# Substitutions in a nanobody against a Haladaptatus beta-helix protein

The target was a right-handed parallel beta-helix repeat-containing protein from Haladaptatus, possibly a single domain of it. The site lay mostly on loops and mixed charged, polar and hydrophobic side chains.

Target sequence: MINASHVTVNGSGHTIKGRGVTDTTGVLVDNASGVSDVTIHSVRVVRWNRAIHVSNASSVTVRNVSAVRSTEGITVWNSSNVSIEHSRSARNLFGILVDNRSENVDYSTLHYYENQLNSTRGRGQVSS

Starting nanobody: QVQLVESGGGLVQAGGSLRLSCAASGSTSNIYVMGWYRQAPGKQREVVATSTSSGLTGYADSVKGRFTISRDNDKNTVDLQMNNLKPEDTADYYCRASRNGGGDGGTDYWGQGTQVTVSS

Computed backbone of the complex, before any changes:
Amino acid sequence: MINASHVTVNGSGHTIKGRGVTDTTGVLVDNASGVSDVTIHSVRVVRWNRAIHVSNASSVTVRNVSAVRSTEGITVWNSSNVSIEHSRSARNLFGILVDNRSENVDYSTLHYYENQLNSTRGRGQVSS
Amino acid sequence: QVQLVESGGGLVQAGGSLRLSCAASGSTSNIYVMGWYRQAPGKQREVVATSTSSGLTGYADSVKGRFTISRDNDKNTVDLQMNNLKPEDTADYYCRASRNGGGDGGTDYWGQGTQVTVSS
């Protein structure tokens, strides 16, 4: 979990592999009070419920990452100024999901491979 | 272990509406993903709409704005409201369920399907 501002996380080309368990997250950016200025790069995130989840954040860069074999490859929830650069989303149920509250999310260089749904905008809220 | 039963298919004129229902029975306590897929003659099965028990929903681009998926976690049902139907929506519609949160699922369960025919 990244819950502090002004953080850079370098995965150094390593893989973070989960067990595909419901309600688990590989890389999480979140703070209820807000998080700003975060960079995550050079990591593969495999077999999670949420591979890469950005929530309640601003000015986030995700670069050279792979989100694979997860329910949610990359999710952006209640966040602004998010850039997904030179990254891959593969074999996920949702390749990328961006909720309606999020603004200025650029994923034009995100590559998709064998997802059920590549890109979805809309509800990021948990319902009962 | 899990049985899925679809209902609500039929013949409808273009511009009309149908509501599909799917009920899961058996060992249903940890079903995470439920959704609708369809297969037209000569085509591969494709996702139409999907949902998670946590409340995420997603739609194929071809049905956005016209179809609505809804789910009742207590009853283990998933419905598909299909509005403004077009001839290209004609297909066999299948319910899918899965227990795994990892996207590629452990065990997938499929219904036998319900036919939707949209006449021009």

Every structure and binding outcome here came from prediction, and none was measured.

## Round 1: T50Y/G55Y

T50Y/G55Y, both in CDR2, sent computed binding far down, and the starting nanobody remained the running best. Binder Thr50 had rested against target Leu93 and Phe94, while Gly55 had grazed target Gln125. The variant had no reliable pose, so crowding by either new ring was only a possible cause.

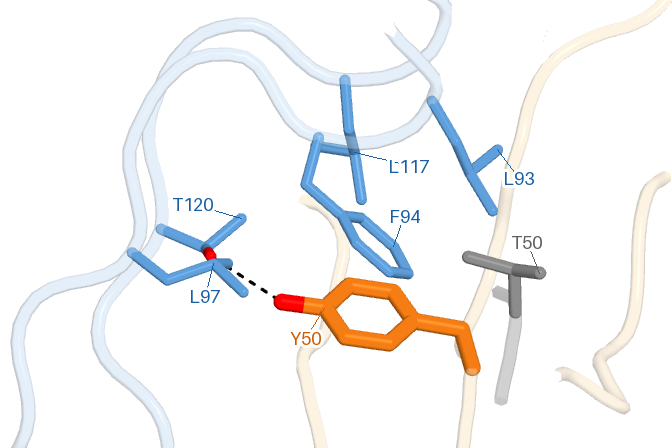
T50Y near target Leu93 and Phe94, with the old side chain gray, the new one orange and target residues blue. The close-ups each come from a single predicted structure, whose polar contacts are dashed; a bond that most other predictions lack is treated as absent in the text.

## Round 2: Y32F/G101Y

Y32F/G101Y scored about level with the running best and was not kept. In CDR1, Phe32 preserved the packing on target Thr22, Asn49 and Thr71 but lost the hydrogen bond to Asn49. In CDR3, Tyr101 gave up glycine's backbone bonds to target Gly20 and Thr71, instead lying against target Arg91, Asn92 and Leu93 and hydrogen-bonding to Gln116. Binder Asn100 took over bonds to target Gly20 and Thr71, perhaps offsetting the losses.

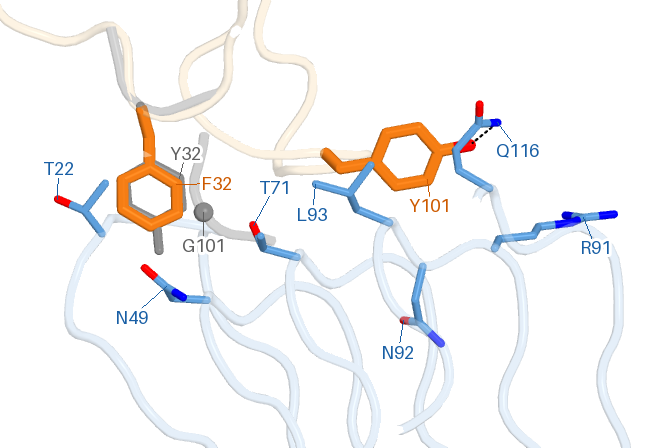
Y32F/G101Y near target Asn49, Leu93 and Gln116, with the old binder overlaid on the new pose.

## Round 3: S54R/Y59L

Computed binding held roughly steady with S54R/Y59L in CDR2, so the running best stood. Unlike the peripheral serine, binder Arg54 formed a salt bridge with target Asp23, but it also approached target Arg50. Attraction and repulsion may have cancelled. Binder position 59 only brushed target Leu117 with either side chain.

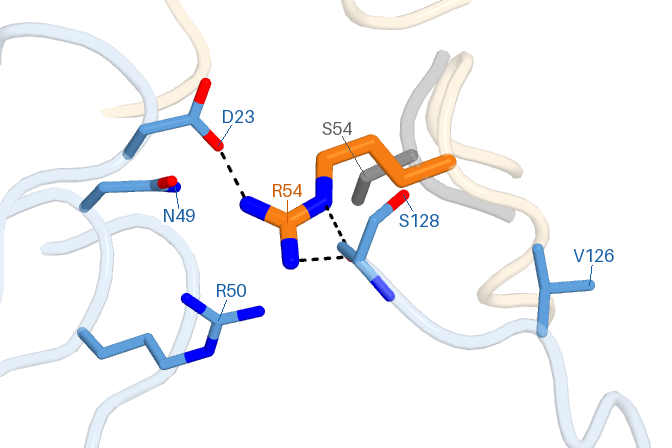
S54R near target Asp23 and Arg50.

## Round 4: L56R/D104F

L56R/D104F was predicted to bind worse and was dropped. In CDR2, Arg56 kept leucine's contacts with target Glu72 and Phe94 and added a salt bridge to Glu72, but came close to the positive target Arg50. In CDR3, Phe104 traded aspartate's salt bridges to target Arg47 and Arg69 for a backbone bond to Arg69 and packing around Leu93. Either electrostatic cost could have outweighed the gains.

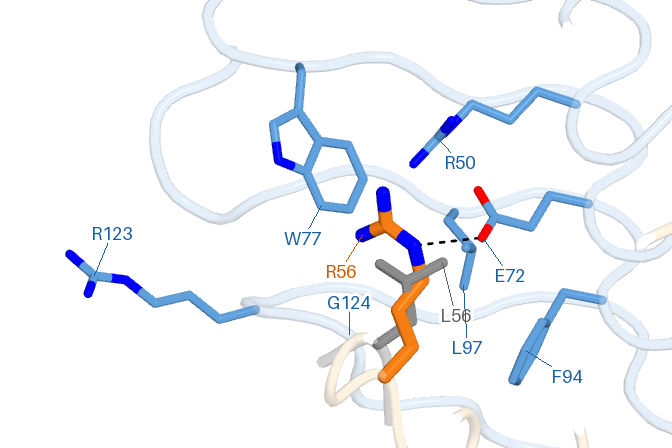
L56R near target Arg50, Glu72, Trp77 and Phe94.

## Round 5: T57A/R99D

T57A/R99D left computed binding essentially unchanged and was not retained. Before and after, CDR2 position 57 skimmed target Phe94 and Thr120, and CDR3 position 99 skimmed target Thr22. Such marginal contacts probably contributed little.

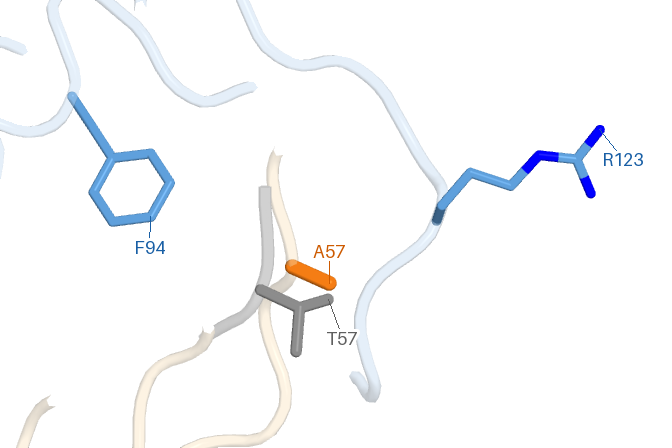
T57A near target Phe94 and Arg123.

## Round 6: N100R/G102K

N100R/G102K in CDR3 scored far below the running best and was discarded. Binder Asn100 had lightly touched target Gly20 and Thr71, and Gly102 had shared a backbone hydrogen bond with target Gly20. No dependable pose emerged, but two added positive charges near target Arg47 may have been unfavorable.

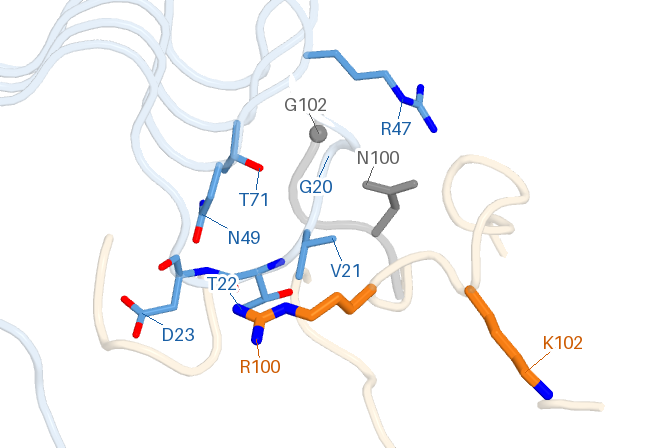
N100R/G102K overlaid on the earlier pose, near target Gly20, Arg47 and Thr71.

## Round 7: V33I/T57W

With V33I/T57W, computed binding went up, and the variant became the running best. In CDR1, Ile33 kept valine's hydrophobic contact with target Leu93. In CDR2, Trp57 lay against target Arg123, Gly124 and Gln125, where threonine had made little contact with anything. The broad indole plausibly buried more surface, although neither substitution was tested alone.

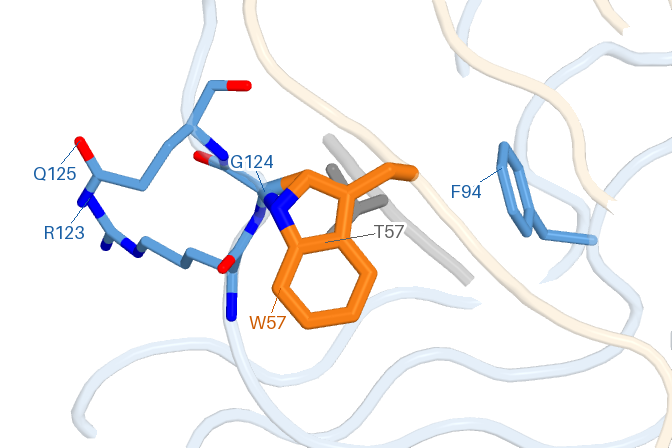
T57W near target Arg123, Gly124 and Gln125.

## Round 8: T50R/Y59H

T50R/Y59H was predicted to destabilize the complex greatly and was rejected. Binder Thr50 had sat on target Leu93 and Phe94, with Tyr59 just reaching target Leu117. The variant could not be placed confidently. Together with round 1, this suggested that the hydrophobic patch left little room for a large residue at binder position 50.

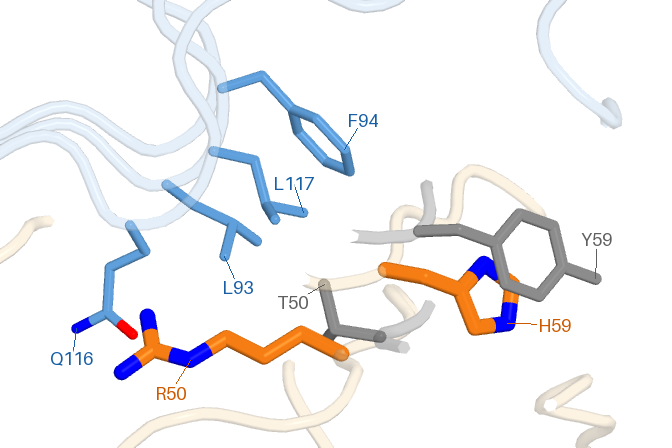
T50R/Y59H near target Leu93, Phe94 and Leu117.

## Round 9: W57A/D104Y

W57A/D104Y scored below the running best, which stayed in place. Binder Ala57 lost tryptophan's packing along target Arg123 to Gln125. Binder Tyr104 hardly met target Arg69, with which aspartate had formed a salt bridge. Either loss could have mattered.

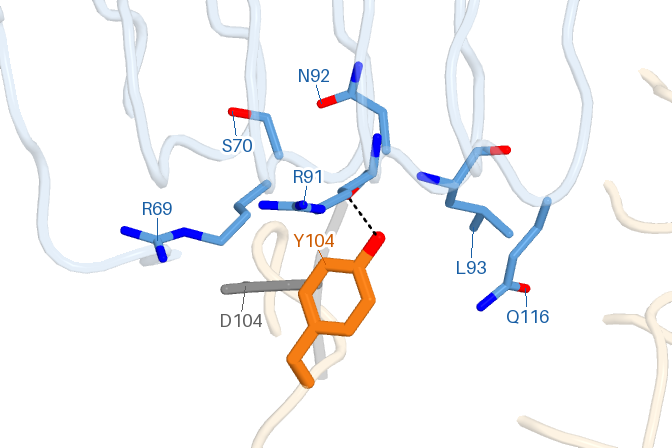
D104Y near target Arg69 and Arg91, with the old binder overlaid on the new pose.

## Round 10: I33F/G58M

Computed binding went down steeply with I33F/G58M, and neither was kept. Binder Ile33 had contacted target Leu93, while Gly58 in CDR2 had sat just off target Phe94, Leu117 and Thr120. Added bulk at either position may have prevented a close fit, but there was no trustworthy pose to show it.

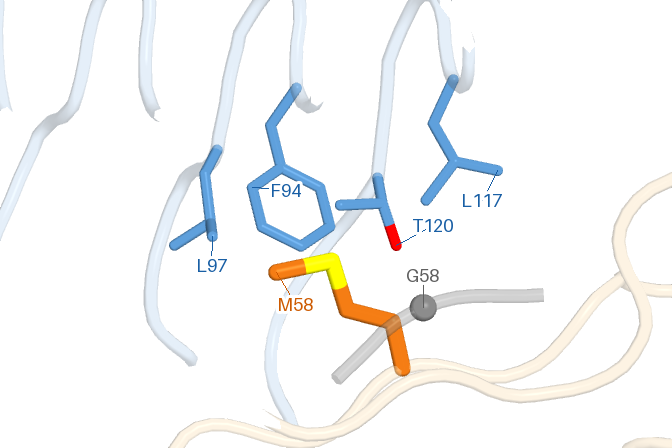
G58M near target Phe94, Leu117 and Thr120.

## Round 11: I33R/N100L

I33R/N100L was predicted to bind far worse and was set aside. Binder Arg33 put a charge where isoleucine had met the nonpolar target Leu93, and Leu100 replaced a polar amide beside target Gly20. Without a reliable pose, the cause remained uncertain.

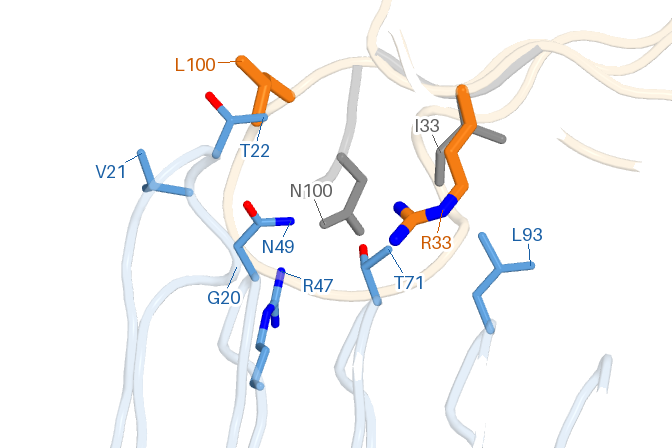
I33R/N100L overlaid on the earlier pose, near target Gly20, Arg47 and Leu93.

## Round 12: T52L/G101L

T52L/G101L brought computed binding down and was not carried forward. In CDR2, Leu52 pressed against target Glu72 and Phe94, unlike the loosely engaged threonine, but binder Leu56 lost those same contacts. Binder Leu101 touched target Thr71 without glycine's backbone bonds to target Gly20, Asn49 and Thr71. Binder Gly102 also lost its bond to target Gly20, suggesting that CDR3 had been unseated.

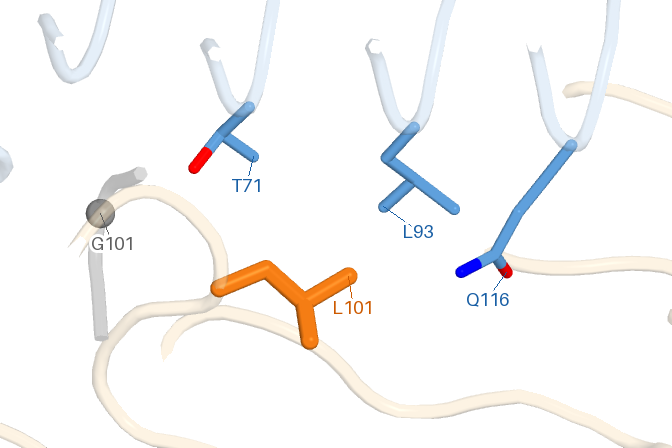
G101L near target Thr71, Leu93 and Gln116, with the old binder overlaid on the new pose.

## Round 13: N100D/G101A

N100D/G101A was predicted to stabilize the complex and joined V33I/T57W in the running best. Binder Asp100 turned a marginal position into a salt bridge with target Arg47. Binder Ala101 kept backbone bonds to target Gly20 and Thr71 and added packing on Val21, Thr22 and Asn49. A methyl group apparently fitted where larger side chains had displaced the backbone. Meanwhile, binder Gly102 switched its backbone bond from target Gly20 to Arg47. The credit could not be divided between the two substitutions.

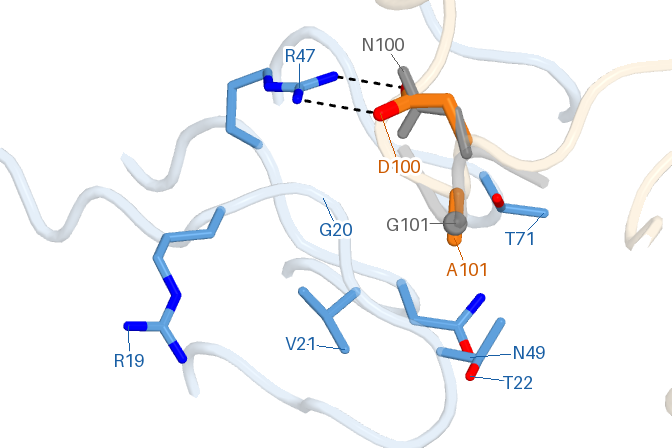
N100D/G101A near target Gly20, Thr22, Arg47 and Thr71.

## Round 14: G103Q/G105R

G103Q/G105R in CDR3 scored above the running best and replaced it. Where glycine had only skirted the surface, binder Gln103 settled against target Arg69, Ser70, Asn92 and Leu93, a mostly polar patch suited to an amide. Binder position 105 exchanged a faint contact with target Arg47 for one with Gln116. The contacts pointed toward the glutamine, but its effect was not isolated.

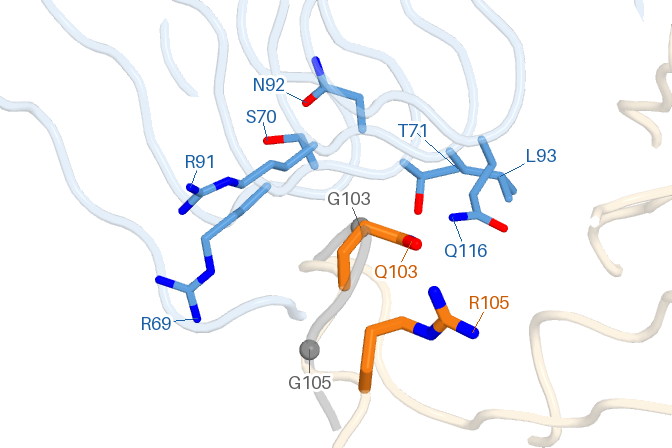
G103Q/G105R near target Arg69, Asn92, Leu93 and Gln116.

## Round 15: G55T/G102L

G55T/G102L drove computed binding far down and was dropped. Binder Leu102 leaned on target Gly20 and Arg47 in place of glycine's backbone bond to Arg47, and binder Asp100 lost its salt bridge. Binder Thr55, like the glycine before it, made only glancing contact. Either glycine may have allowed a loop shape that a larger residue could not.

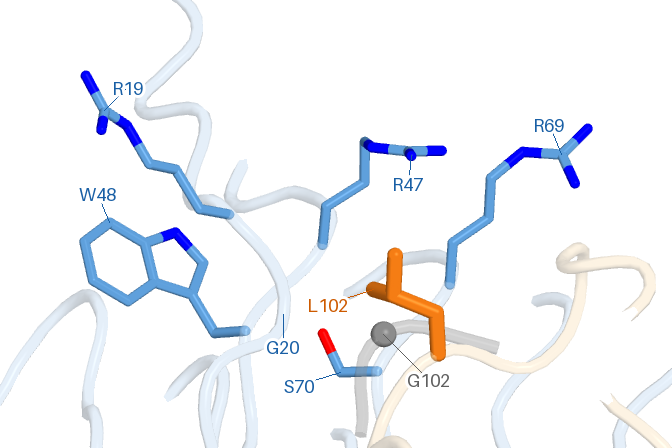
G102L near target Gly20 and Arg47.

## The design with V33I/T57W/N100D/G101A/G103Q/G105R

The overall best came from round 14. It was predicted to bind far better than the start, with a confidently modelled interface.

Final nanobody: QVQLVESGGGLVQAGGSLRLSCAASGSTSNIYIMGWYRQAPGKQREVVATSTSSGLWGYADSVKGRFTISRDNDKNTVDLQMNNLKPEDTADYYCRASRDAGQDRGTDYWGQGTQVTVSS

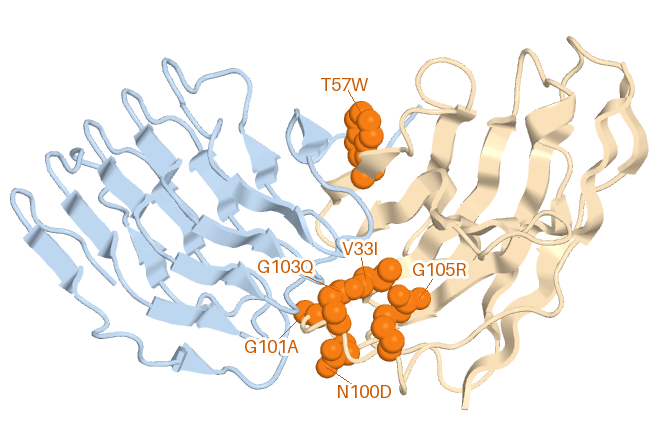
The final complex, with the target pale blue, the binder pale orange and substituted side chains as orange spheres.

The predictions favored modest side chains over target Leu93 and Phe94, supplied by binder Ile33, Thr50 and Leu56. They also favored a broad aromatic at binder position 57, which ended up against target Val126. Binder Tyr32 and framework Tyr37 hydrogen-bonded to target Asn49 and Gln116, respectively, while framework Val47 covered target Leu117.

In CDR3, they favored an acidic Asp100 facing target Arg47, small Ala101 and Gly102 for backbone hydrogen bonding, and a polar Gln103 beside target Arg69.

The predictions argued against large residues at binder positions 50 and 58, aromatic or charged ones at 33, aromatics at 104, and replacement of Gly55 or Gly102. Positive charge close to the target's arginines also looked unhelpful. Because all substitutions came in pairs, these preferences remained inferences.